Student: One phenylalanine on the target touches three binder side chains at once. What protein does it belong to?

Tutor: A colicin D immunity protein domain-containing protein from Mycobacteriales. The binder is a nanobody. The structures and binding effects we discuss are all computed, and none is measured.

Student: The target's sequence is: MMADGRADVSRMLAVYEPLLRAFVSGELSADNFEAAYLAKFKQDRSQVPGPEFEVLDGLFADVDDYVADAVLRERAGGLDAEQLRDRARAAYTRLYESRPGPGRV

The starting nanobody is: QVQLQESGGGLVQAGDSLRLSCAASGRTSGVHAMGWFRQAPGKEREFVAGIHLFASITHYADFVKGRFTISRDNVKNTVYLQMNSLKPEDTAVYYCAAYKTFPGLRSGSGSGYWGQGTQVTVSS

Here is the predicted structure of the unmutated complex.
Amino acid sequence: MMADGRADVSRMLAVYEPLLRAFVSGELSADNFEAAYLAKFKQDRSQVPGPEFEVLDGLFADVDDYVADAVLRERAGGLDAEQLRDRARAAYTRLYESRPGPGRV
Amino acid sequence: QVQLQESGGGLVQAGDSLRLSCAASGRTSGVHAMGWFRQAPGKEREFVAGIHLFASITHYADFVKGRFTISRDNVKNTVYLQMNSLKPEDTAVYYCAAYKTFPGLRSGSGSGYWGQGTQVTVSS
């Protein structure tokens, strides 16, 4: 039986939706989101290649760039909590609020 | 801040196999994807294969599909390219690359780290 690629993508996206929604809504702090997202991404066995994974991977890189300590961030660079939430909101919109489908460019 | 050391290149005959290695050292915490590019004389550098270091995701250029396999050993911080059924057209300098993201690696653009390259020569 051949794998259904759209079903695999939907299963992967379902893994992340509650976490992203909680952070975008303000329910989670950036520190709690950082810990949860890094753990989930590294433990996730449902990942499949494609444009949706690339959004999750980009967010993984953004989370890795998050620096809570303002003094350290000023010296070494990185995202603050507001910037991270903006990145997560953009990802959430692309993955869950956009009209999914092959016709979009 | 990241150093990449390729090894495993050489001179082989058509149909032979080679295994390239790329060992990463230094400040690797921001590297999430590694892979291989190649460049033949007079041609542009082209993507060969890539692997995500934290996800079960790989990608191959169309021309190497089925012949090459990329893999990783996270304990050794090393990525491998197993090249089977080599053809004279595979002759090139092979470069290891490391990037913050998988799309960055696939494009080969922007801020990536690169090794010095290892020569692969396939005689007919």

Where do they meet?

Tutor: Numbering each chain sequentially, that phenylalanine is target F53. The binder's CDR2 covers it and target F41 and F60, while CDR1 and CDR3 meet acidic residues on the target's helices.

Student: How does the binder mutation F102I rank against the start, our first incumbent?

Tutor: About level in predicted binding, so it is not kept. This CDR3 position hydrogen-bonds to target D57 through its backbone, which either residue can supply.

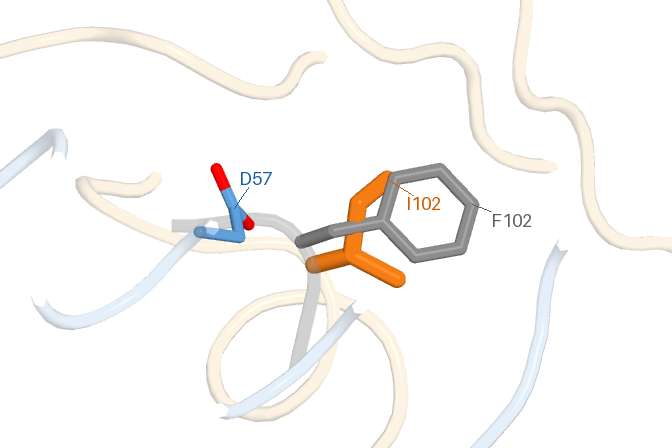
F102I beside target D57, with the old side chain gray, the new one orange and target residues blue. These views use one predicted model apiece and draw its polar contacts as dashes; only those that persist from model to model count as bonds in the text.

Student: Which way does affinity move with I57W?

Tutor: Sharply downward, by prediction. Binder I57, in CDR2, rests against target Q47, V48, P49 and F53. The tryptophan variant cannot be placed reliably; its large ring may not fit there.

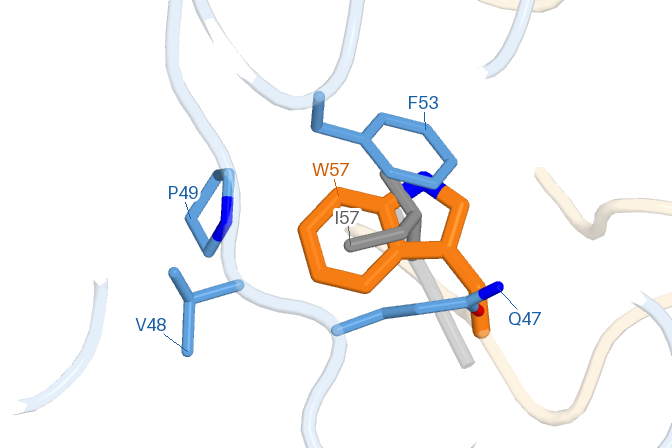
I57W with target Q47, V48, P49 and F53.

Student: Gain, loss or no change from F54Y/A55P?

Tutor: A large predicted loss. In CDR2, F54 lies against target K42 and F60, and A55 against F41 and F53. The variant's binding position is uncertain. An added hydroxyl or a proline-constrained backbone could be responsible.

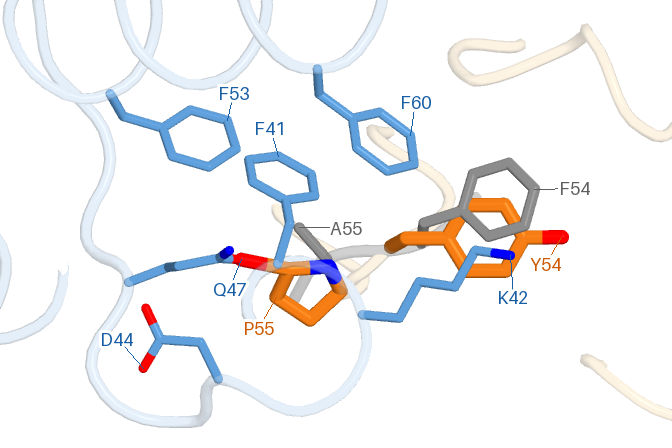
F54Y/A55P with target F41, K42, D44, Q47, F53 and F60.

Student: Were the binder to carry G30A/I57L, how would it fare?

Tutor: It is predicted to fare worse, and no dependable complex emerges. G30 in CDR1 only grazes target D64. Leucine branches differently from isoleucine and may fit the target's Q47–P49 loop less well, but losing glycine's flexibility could also matter.

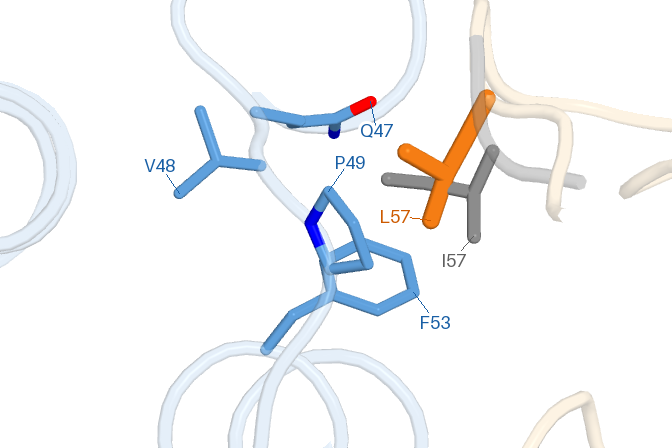
I57L with target Q47, V48, P49 and F53.

Student: Predict the shift for G30V/K100S.

Tutor: Downward; affinity is expected to drop. K100 in CDR3 touches target A61 and forms a salt bridge with D65, which serine cannot replace. With the new arrangement unresolved and G30 also changed, that explanation stays tentative.

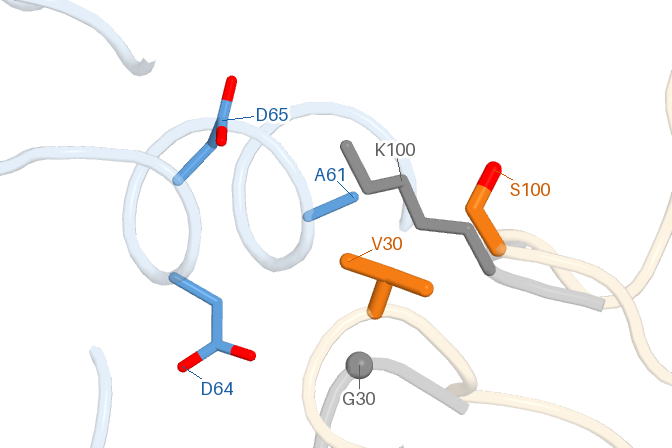
G30V/K100S with target A61, D64 and D65.

Student: Where does A55I/I57R rank?

Tutor: Far below the incumbent in predicted binding, with no trustworthy docking. It adds bulk against target F41 and F53 and puts a charge on a largely nonpolar patch. Either could hurt.

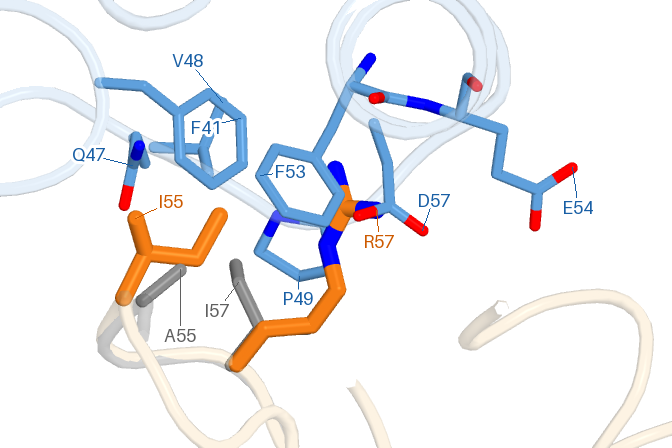
A55I/I57R laid onto the earlier design's pose, with target F41, Q47, V48, P49, F53, E54 and D57.

Student: Which direction does S29N take affinity?

Tutor: Predicted affinity stays about put, and the incumbent remains. Serine and asparagine both merely brush target D64, so this CDR1 position seems peripheral.

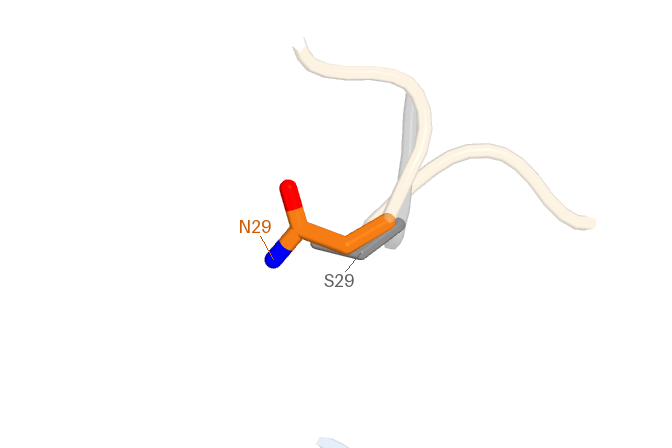
S29N, with no target residue close enough to be drawn.

Student: Is K100R/G104S a gain, a loss or neither?

Tutor: A predicted gain, and it becomes the incumbent. R100 keeps lysine's contacts with target A61 and D65 and adds a salt bridge to D62, despite the like charge of target R87 nearby. Arginine's broad charged tip plausibly spans both acids. Position 104 makes no lasting target contact either way, but serine could influence the loop, so neither mutation gets sole credit.

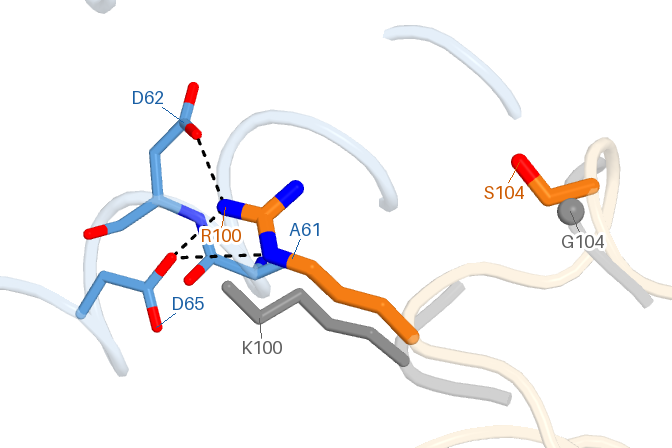
K100R/G104S with target A61, D62 and D65.

Student: How would that incumbent fare with A55L/I57F?

Tutor: Far worse, by prediction, with no clear binding position. Both replacements are hydrophobic but larger, which suggests that shape matters around target F53, beyond simply being nonpolar.

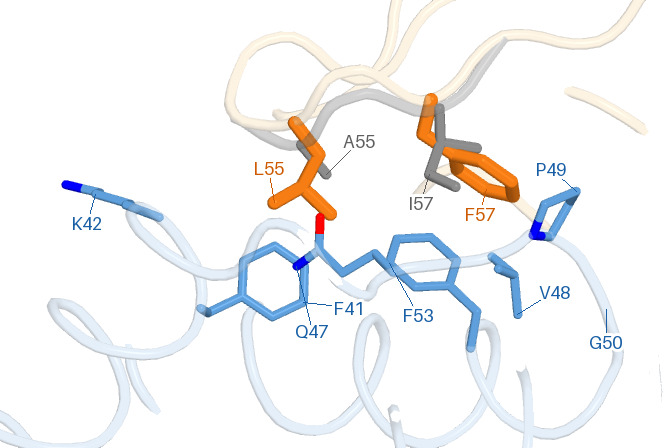
A55L/I57F laid onto the earlier design's pose, with target F41, K42, Q47, V48, P49, G50 and F53.

Student: What shift do you predict for A55N?

Tutor: A steep drop in expected affinity, and the complex is poorly defined. Alanine's methyl sits against target F41 and F53, where a larger, polar amide probably lacks room and hydrogen-bond partners. Tight space would also fit the earlier variants at this position.

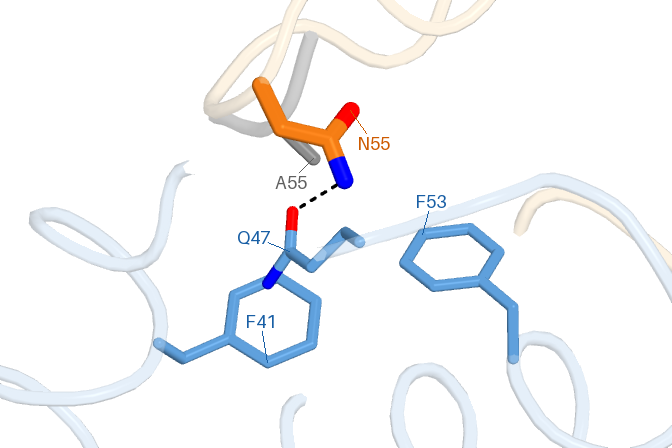
A55N with target F41, Q47 and F53.

Student: How should S29T/H52R be ranked?

Tutor: Far below the incumbent, by prediction. H52 in CDR2 contacts target F41, F53 and F60 and hydrogen-bonds to D57. The variant has no settled placement. Since S29 hardly reaches the target, I suspect the long arginine, though it is not isolated.

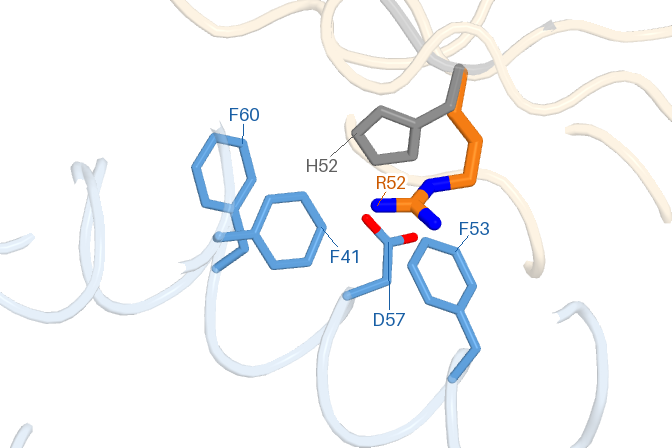
H52R laid onto the earlier design's pose, with target F41, F53, D57 and F60.

Student: Which way does H32G/F54Y move affinity?

Tutor: Far downward in the prediction, leaving the docking in doubt. H32 in CDR1 lies against target F60, A61 and D64 and hydrogen-bonds to D64; glycine has no side chain for that. F54Y again has a companion, so its own effect is unknown.

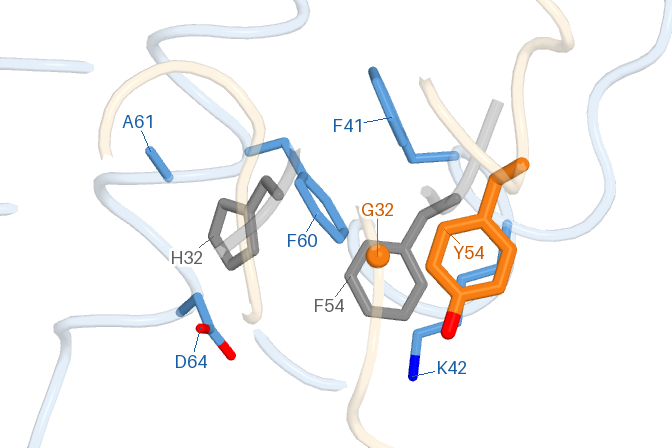
H32G/F54Y with target F41, K42, F60, A61 and D64.

Student: Gain, loss or no change with H52E/R100K?

Tutor: A large computed loss, without a reliable complex. Lysine may give up the bridge to target D62, but it was accommodated in the starting design. The likelier cause is glutamate, which would bring a negative charge beside target D57 and the phenylalanines.

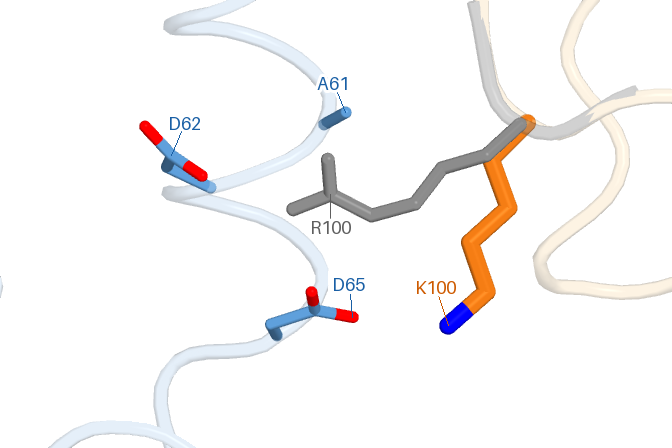
R100K laid onto the earlier design's pose, with target A61, D62 and D65.

Student: And if the binder carries P103T?

Tutor: It is predicted to bind better, and becomes the incumbent. Proline and threonine at this CDR3 position both rest against target E54, so the contacts do not explain the gain. A less constrained backbone is one possibility.

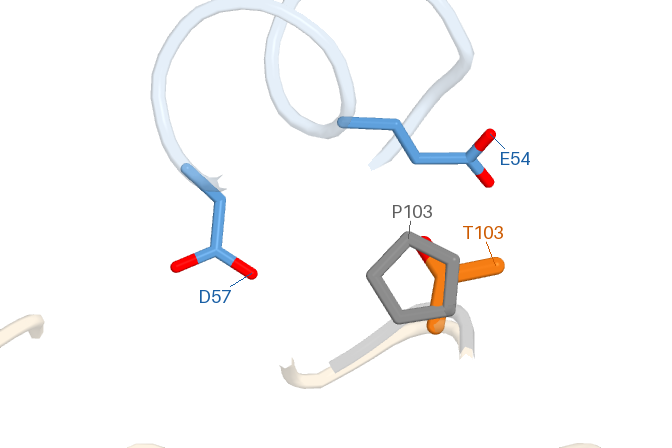
P103T with target E54 and D57.

Student: What is the predicted shift with H32M?

Tutor: Strongly downward; modelled affinity falls. Methionine still touches target F60 and D64 but loses the A61 contact and the hydrogen bond to D64. Hydrophobic contact alone apparently cannot replace histidine's polar ring.

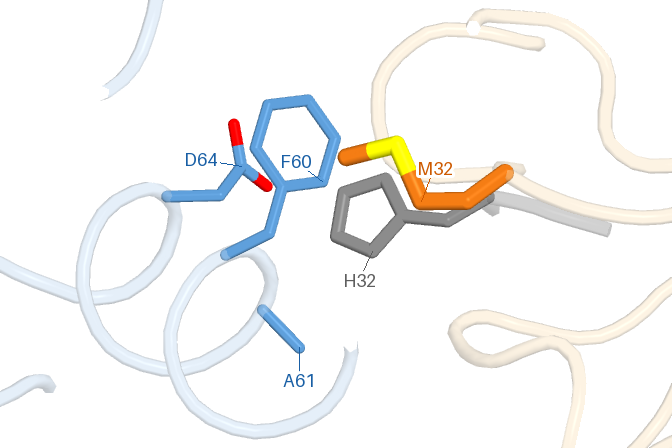
H32M with target F60, A61 and D64.

Student: Where does T101A rank?

Tutor: Far below the incumbent in predicted binding. T101 in CDR3 lightly touches target D57, G58 and A61, and alanine keeps only the touch on D57. Such faint contacts hardly explain so large a loss; threonine may help shape the loop.

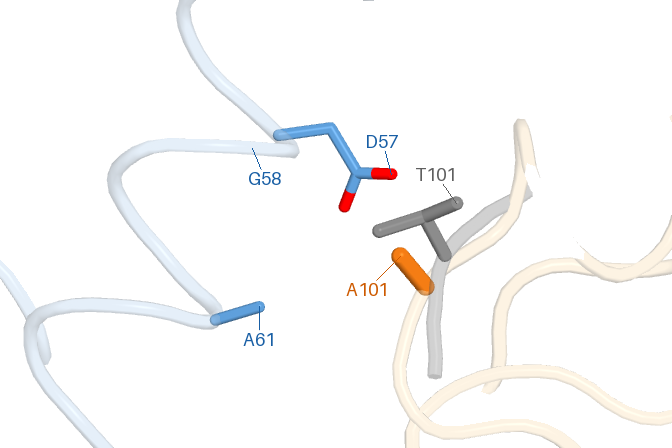
T101A with target D57, G58 and A61.

Student: Which design is best overall?

Tutor: The one carrying K100R/P103T/G104S, predicted to bind far better than the start, with a confidently modelled interface. Its sequence is: QVQLQESGGGLVQAGDSLRLSCAASGRTSGVHAMGWFRQAPGKEREFVAGIHLFASITHYADFVKGRFTISRDNVKNTVYLQMNSLKPEDTAVYYCAAYRTFTSLRSGSGSGYWGQGTQVTVSS

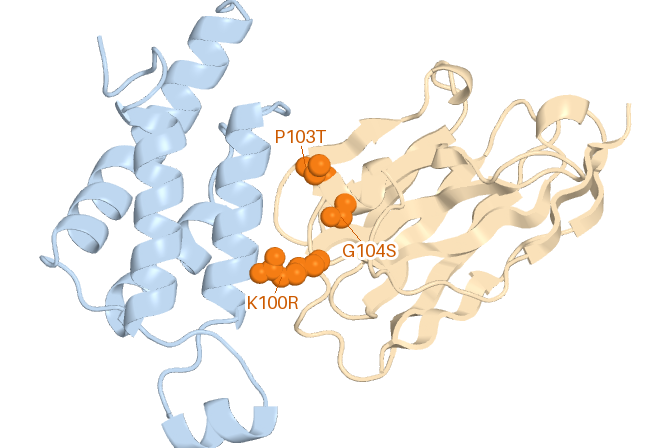
The final complex, with the target pale blue, the binder pale orange and side chains that differ from the start as orange spheres.

Student: So what does this target want from a binder?

Tutor: The predictions favor a closely fitted CDR2 over target F41, F53 and F60: aromatic F54, small A55, and branched I57 reaching the Q47–P49 loop. They favor histidines at binder 32 and 52, which combine packing with hydrogen bonds to target D64 and D57, respectively.

In CDR3, they favor R100, accompanied by S104, facing target D62 and D65, and threonines at 101 and 103. Binder 29 and 102 each tolerate the one substitution tried alone there. The predictions argue against extra bulk or charge around target F53, replacing either histidine, and trimming T101 just because its contacts look slight.